Target, the bacterial enzyme phosphoribosyl-AMP cyclohydrolase: MGYIEETNELNLDFKKIANMVGQEVIPVAVQNVDTKEVILVAYTNEQAMLESIRLRRLVLWSTSRNELWYKGKTSGNEFELIEILVNCEQNSLVYQVRPQRGNICHTSYNGVANNCFYRQIDMENMRLIHLNSENRE
Starting binder: NNLNKDGRINPEILARIIMRYHYSKAKAEGMSLDEAVASFKKAVKTLIELMKKDGESVEEFKKYSAEELEVFKAKVKELLAQ

The structures and binding effects below are all computed predictions; none has been measured.

## Variant 1: L14F

Problem: L14 sits in the binder's first helix. The substitution L14F swaps one nonpolar side chain for a larger, aromatic one. How does the variant stack up against the parent, here the starting binder, on predicted binding?

Solution: Roughly level with it, by prediction, so the parent keeps L14. In the parent, L14 packs against the target's R54. F14 keeps that contact and adds I53, while the binder's I18 picks up the target's L50. The extra nonpolar contact probably adds little by itself here.

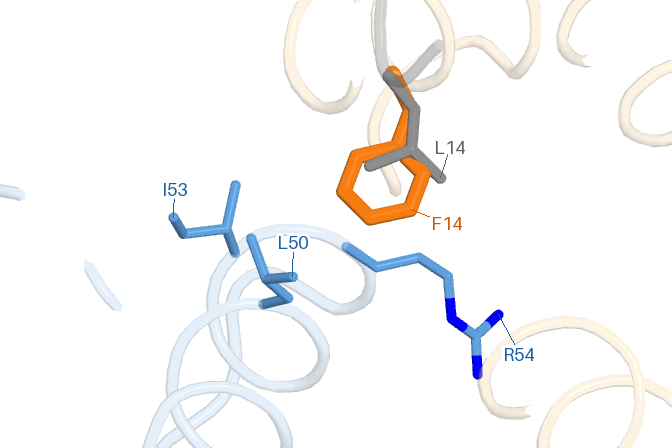
Close-up of L14F near target residues L50, I53 and R54, with the old side chain in gray, the new one in orange and the target's residues in blue. Here and below, any dashes link polar atoms that lie close in one sampled model; the text goes by what most predictions agree on, which may be fewer bonds.

## Variant 2: L50H

Problem: L50 lies in the binder's second helix. L50H replaces a nonpolar side chain with a polar one. Classify its effect on predicted binding to the target as increased, decreased or unchanged.

Solution: Unchanged, as far as the prediction can tell, and the parent stands. L50 packs on the target's E51 and L68. H50 keeps both, touches Q47 as well, and hydrogen-bonds to Q47 and E51. However, the binder's D54 now lies near E51, another acid. That repulsion may offset the new polar contacts.

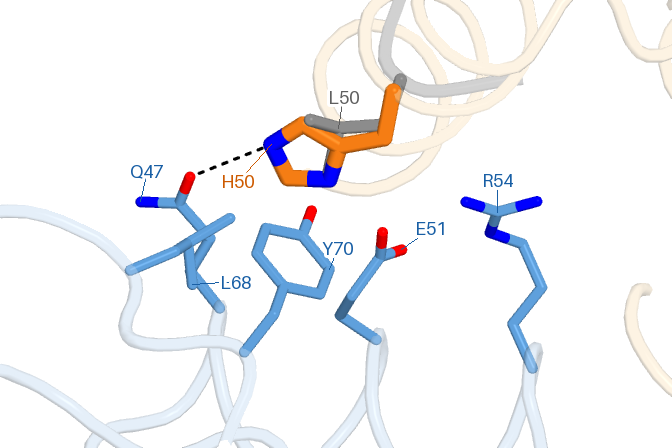
Close-up of L50H with target residues Q47, E51, R54, L68 and Y70.

## Variant 3: L3F, R8A and Y21A

Problem: Three substitutions arrive together: L3F and R8A in the loop that leads into the first helix, and Y21A within that helix. In which direction do they push predicted binding?

Solution: Downward, according to the model, so none is kept. In the parent, L3 packs on the target's R56, R8 rests against L55 despite lying near the like-charged R54, and Y21 hydrogen-bonds to E46 while also packing on E46 and M49. The variant has no reliably modelled pose, so its new contacts can't be read. Losing Y21's large polar ring may contribute, but the three effects can't be separated.

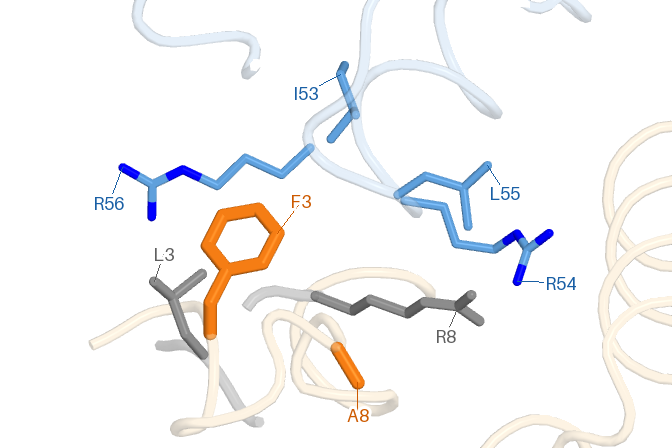
Close-up of L3F and R8A with target residues I53, R54, L55 and R56.

## Variant 4: I9H

Problem: I9 is in the loop before the first helix. I9H trades a purely nonpolar side chain for one that can also hydrogen-bond. Is the variant predicted to be a stronger or weaker binder than the parent?

Solution: Stronger, by prediction, and H9 joins the parent. I9 packs on the target's I53, and its backbone hydrogen-bonds to the backbone of R54. H9 preserves both contacts, packs on R56 too, and its side chain hydrogen-bonds to the backbone of I53. Elsewhere, G7 gains a backbone hydrogen bond to R56, and I18 reaches L50. Histidine's mix of ring and polar groups plausibly suits this spot.

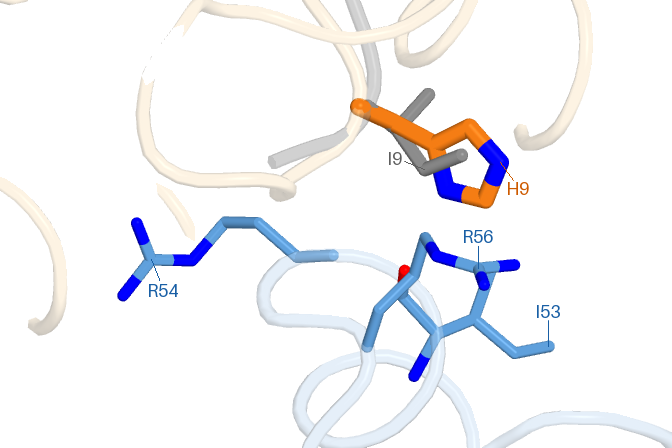
Close-up of I9H with target residues I53, R54 and R56.

## Variant 5: K25N

Problem: K25 sits in the binder's first helix. K25N removes its positive charge and shortens the side chain. How does the variant stack up against the parent on predicted binding?

Solution: Behind it, in the model's ranking, so K25 stays. K25 forms a salt bridge with the target's E46, whereas N25 makes only slight contact there. The binder's L47 gains packing on L50, but G7's hydrogen bond to R56 disappears. The lost charge pairing is the likeliest reason for the drop.

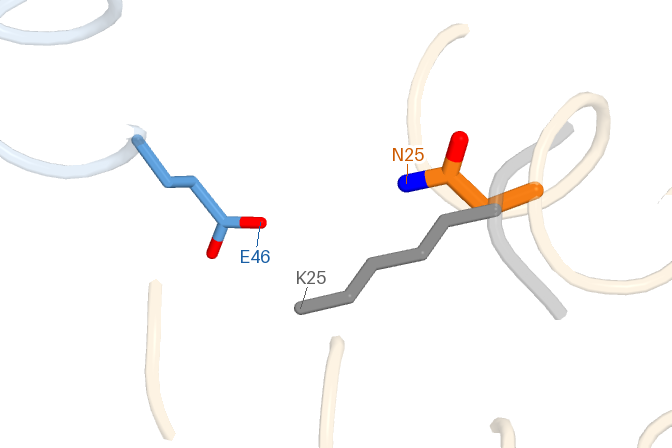
Close-up of K25N with target residue E46.

## Variant 6: R8M, H9T and L50A

Problem: R8M and H9T change neighbors in the first loop, while L50A trims a side chain in the second helix. Classify their combined effect on predicted binding as increased, decreased or unchanged.

Solution: Decreased, by prediction, and the parent is left alone. M8 still packs on the target's L55 and removes the positive charge near R54. T9 keeps hydrogen bonds to I53 and R54 and gains one to R56, but no longer packs on I53. A50 gives up most of L50's contact with E51 and L68. That loss of nonpolar bulk may matter, though no single substitution can be blamed.

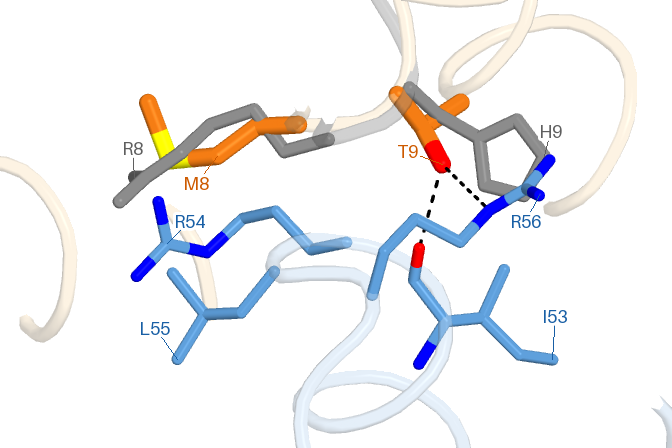
Close-up of H9T and R8M with target residues I53, R54, L55 and R56, the old binder laid onto the new pose.

## Variant 7: A43W, M51E and D54E

Problem: All three substitutions fall in the binder's second helix: a small residue becomes a bulky aromatic (A43W), a nonpolar one becomes acidic (M51E), and one acid becomes a longer one (D54E). In which direction do they push predicted binding?

Solution: Sharply downward, the model suggests, so all three are dropped. In the parent, A43 only grazes the target's L50, M51 packs on R54, and D54 forms a salt bridge with R54. No dependable pose emerges for the variant. An acid at 51 might be expected to attract R54, so charge alone doesn't account for the result, and the blame can't be divided.

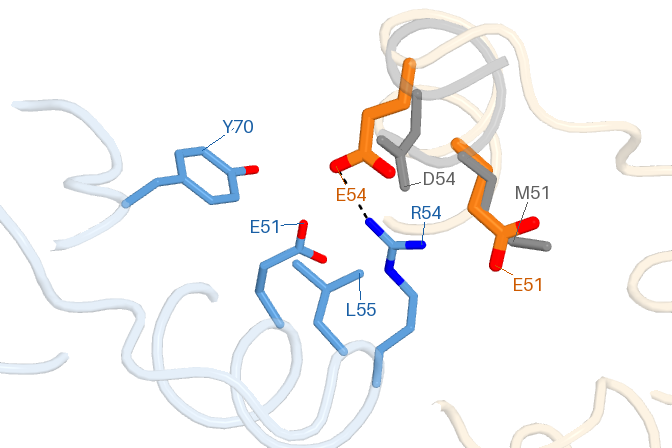
Close-up of D54E and M51E with target residues E51, R54, L55 and Y70.

## Variant 8: K25A, L47E and D54E

Problem: K25A strips a charge from the first helix, while L47E and D54E alter the second. Is the variant predicted to be a stronger or weaker binder than the parent?

Solution: Weaker, and by a wide margin in the prediction; the parent holds. K25 pairs with the target's E46, and D54 with R54. L47 lightly touches L50, E51 and R54. The variant's placement is too uncertain to show what replaces these. E47 would bring a negative charge toward the target's E51, a possible source of repulsion, but the substitutions aren't tested separately.

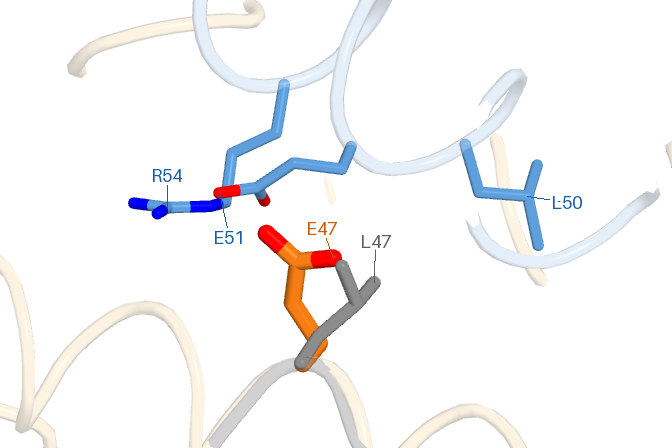
Close-up of L47E with target residues L50, E51 and R54, the variant laid onto the earlier design's pose.

## Variant 9: M51D

Problem: M51 is in the binder's second helix. M51D replaces it, alone this time, with a short acidic residue. How does the variant stack up against the parent on predicted binding?

Solution: Far behind it, by prediction, so M51 remains. M51 packs on the target's R54. With D51, the model finds no trustworthy pose. Opposite charges should attract, so the contacts don't explain the size of this drop; losing a long nonpolar side chain may be part of it.

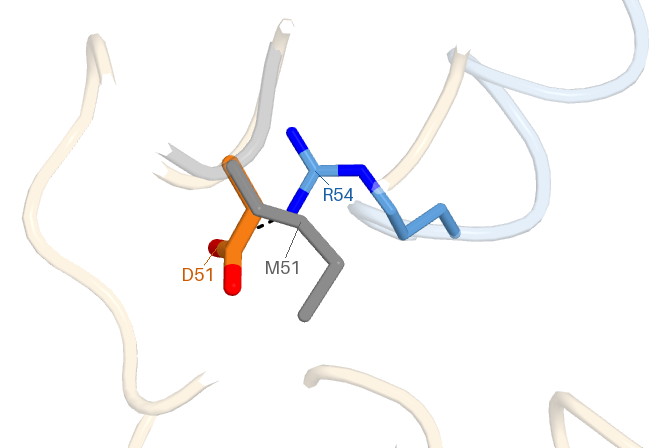
Close-up of M51D with target residue R54.

## Variant 10: R8K, L47V and L50F

Problem: R8K keeps a positive charge in the first loop. In the second helix, L47V shortens one nonpolar residue and L50F enlarges another. Classify the combined effect on predicted binding as increased, decreased or unchanged.

Solution: Decreased, and heavily so in the model; nothing is carried forward. The parent's R8 packs on the target's L55, L47 makes light contact with L50, E51 and R54, and L50 packs on E51 and L68. The variant's pose is unreliable. F50 may be too bulky for its site, but the combination leaves that open.

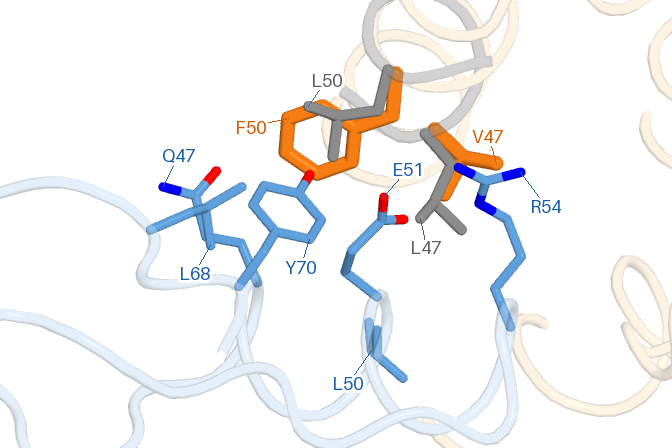
Close-up of L50F and L47V with target residues Q47, L50, E51, R54, L68 and Y70.

## Variant 11: H9V

Problem: H9, in the loop before the first helix, becomes a smaller, nonpolar residue through H9V. In which direction does this push predicted binding?

Solution: Downward, by prediction, and the parent keeps H9. V9 retains the backbone hydrogen bond to the target's R54 and the packing on R56. It loses the side-chain hydrogen bond to I53's backbone and the packing on I53. G7's bond to R56 and I18's contact with L50 go too. Valine's side chain can't hydrogen-bond, which probably contributes.

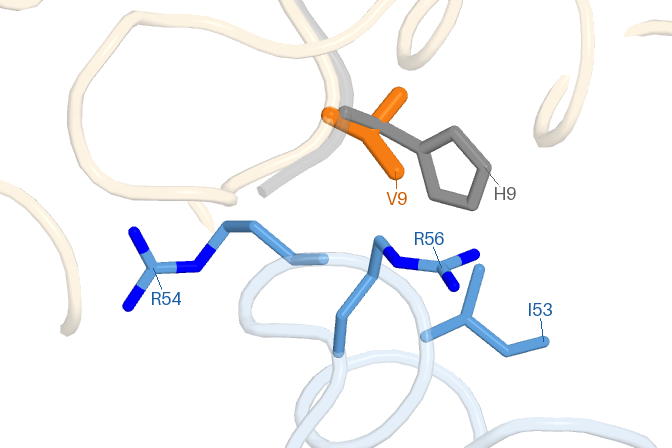
Close-up of H9V with target residues I53, R54 and R56.

## Variant 12: L50I

Problem: In the second helix, L50I exchanges two nonpolar residues of equal size but different shape. Is the variant predicted to be a stronger or weaker binder than the parent?

Solution: Weaker, with a large predicted drop, so L50 stays. I50 still packs on the target's E51 and L68, so its own contacts don't explain the result. Around it, M51 loses R54, I18 loses L50, and D54 comes near the like-charged E51. These shifts may account for some of the loss.

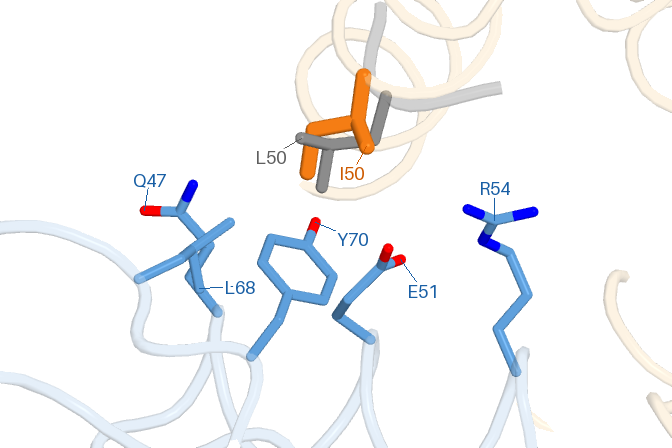
Close-up of L50I with target residues Q47, E51, R54, L68 and Y70.

## Variant 13: L47M

Problem: L47 lies in the second helix. L47M replaces it with a longer nonpolar side chain. How does the variant stack up against the parent on predicted binding?

Solution: Ahead of it, by prediction, and M47 enters the parent. L47 only skims the target's L50, E51 and R54, while M47 packs firmly on L50 and R54. The binder's H22 also gains a hydrogen bond to E46. Methionine's extra reach is a plausible reason.

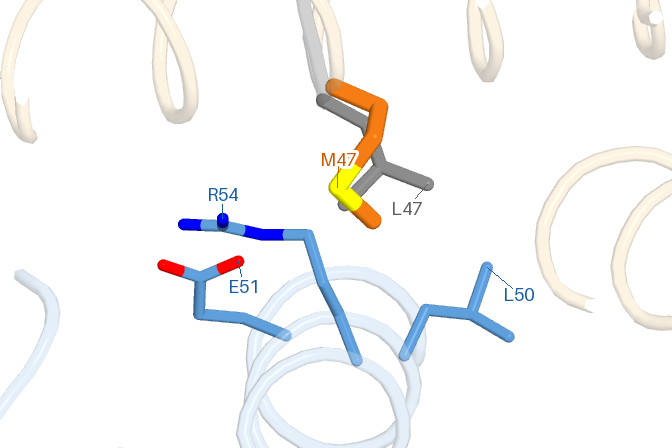
Close-up of L47M with target residues L50, E51 and R54.

## Variant 14: R8P, L50F and E56P

Problem: R8P places a proline in the first loop, L50F enlarges a residue in the second helix, and E56P replaces an acid in the loop beyond it. Classify the combined effect on predicted binding as increased, decreased or unchanged.

Solution: Decreased, by a large predicted margin, and the parent is untouched. R8 packs on the target's L55, L50 on E51 and L68, and E56 forms a salt bridge with R54. The model gives no firm pose for the variant. Proline can't supply E56's charge, a likely cost, but the three changes remain entangled.

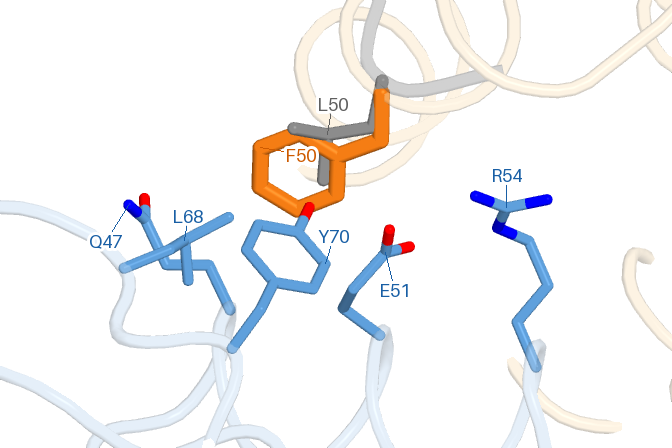
Close-up of L50F with target residues Q47, E51, R54, L68 and Y70.

## Variant 15: L14F, T46S and D54H

Problem: L14F returns in the first helix, now alongside T46S and D54H in the second. In which direction do the three push predicted binding?

Solution: Upward, the model predicts, and all three join the parent. F14 packs on the target's L50 and R54, where L14 reaches only R54. S46 barely meets Q47, on which T46 packs. H54 gives up D54's salt bridge with R54 but hydrogen-bonds to Y70 and packs on it. L50 gains Q47, while M47 loses R54. Pairing two aromatic rings at Y70 may help, but the gain belongs to the set.

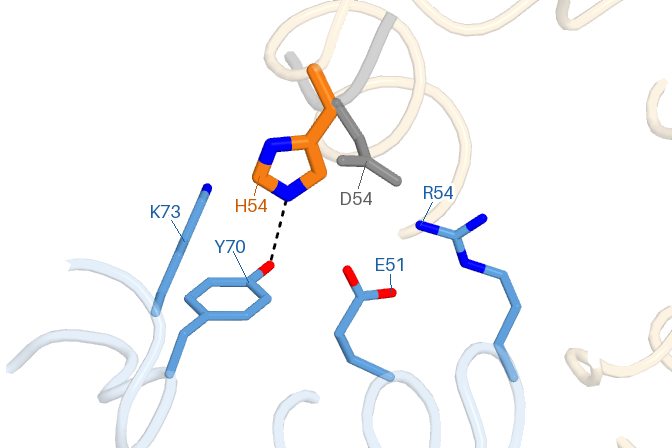
Close-up of D54H with target residues E51, R54, Y70 and K73, the old binder laid onto the new pose.

## Variant 16: E29R

Problem: E29 is in the binder's first helix. E29R reverses its charge. Is the variant predicted to be a stronger or weaker binder than the parent?

Solution: Neither; the prediction puts it about on par, and E29 is retained. Neither E29 nor R29 holds a steady contact with the target, so a small effect is unsurprising.

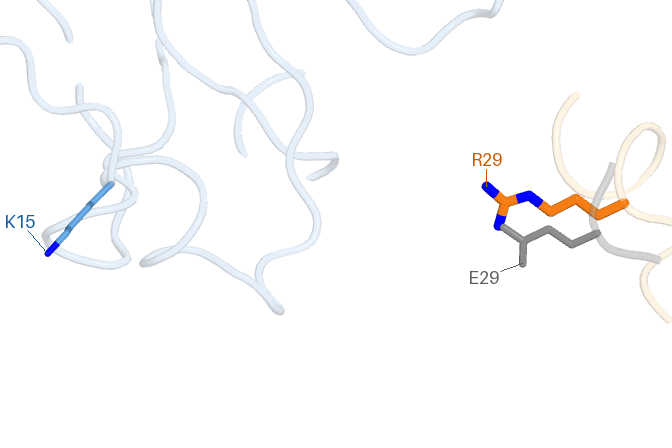
Close-up of E29R with target residue K15.

## Variant 17: H9L

Problem: H9L puts a nonpolar residue of moderate size in the loop before the first helix. How does the variant stack up against the parent on predicted binding?

Solution: Behind it, by prediction, so H9 stays. L9 packs on the target's I53 and R54 and keeps the backbone hydrogen bond to R54. The side-chain bond to I53's backbone is gone, as are G7's bond to R56, I17's packing on I53 and Y21's bond to E46. Leucine's lack of polar groups is a likely factor.

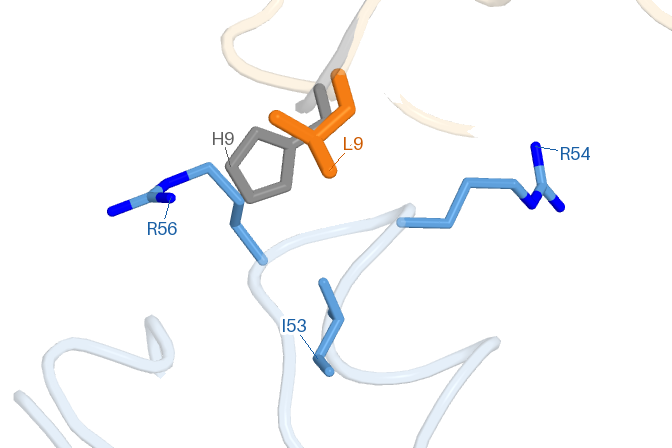
Close-up of H9L with target residues I53, R54 and R56.

## The best design

The best design overall is the parent left standing after variant 15. It carries I9H, L14F, T46S, L47M and D54H, and is predicted to bind far better than the starting binder.

Final binder: NNLNKDGRHNPEIFARIIMRYHYSKAKAEGMSLDEAVASFKKAVKSMIELMKKHGESVEEFKKYSAEELEVFKAKVKELLAQ

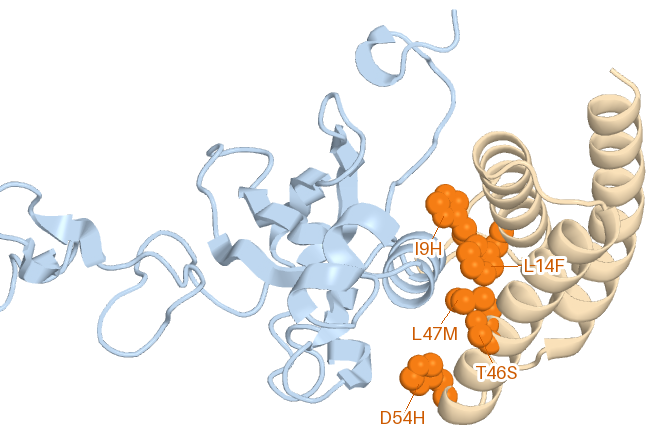
The whole final complex, with the target in pale blue, the binder in pale orange and the side chains that differ from the start as orange spheres.

## What this target wants from a binder

The predictions favor a binder whose first loop and two helices together cover the target's stretch from E46 to R56, with L68 and Y70 alongside.

Position 9 favors histidine, which combines packing with a side-chain hydrogen bond to I53's backbone. Isoleucine, valine and leucine all rank lower there, while threonine is tested only in company. Position 25 favors a positive charge facing E46: asparagine alone ranks worse, and alanine falls within a failing set.

In the second helix, position 47 favors a long, flexible nonpolar side chain. Position 50 favors leucine. Histidine ranks level in the starting binder, but isoleucine is costly, and alanine and phenylalanine appear only in losing combinations. Position 51 favors methionine near R54; aspartate alone is strongly disfavored, and glutamate fares badly in a group. Histidine at 54, facing Y70, and phenylalanine at 14 belong to a winning set, so their separate worth is unsettled, though phenylalanine alone ranks level in the starting binder.

Y21 and E56 look worth keeping for their contacts with E46 and R54, but their replacements are never tested alone. The same doubt covers R8, which sits near a like charge, yet every set that changes it ranks worse. The predictions advise against acids at 51, lost charge pairing at 25 and purely nonpolar side chains at 9. Position 29, away from the interface, seems free to vary.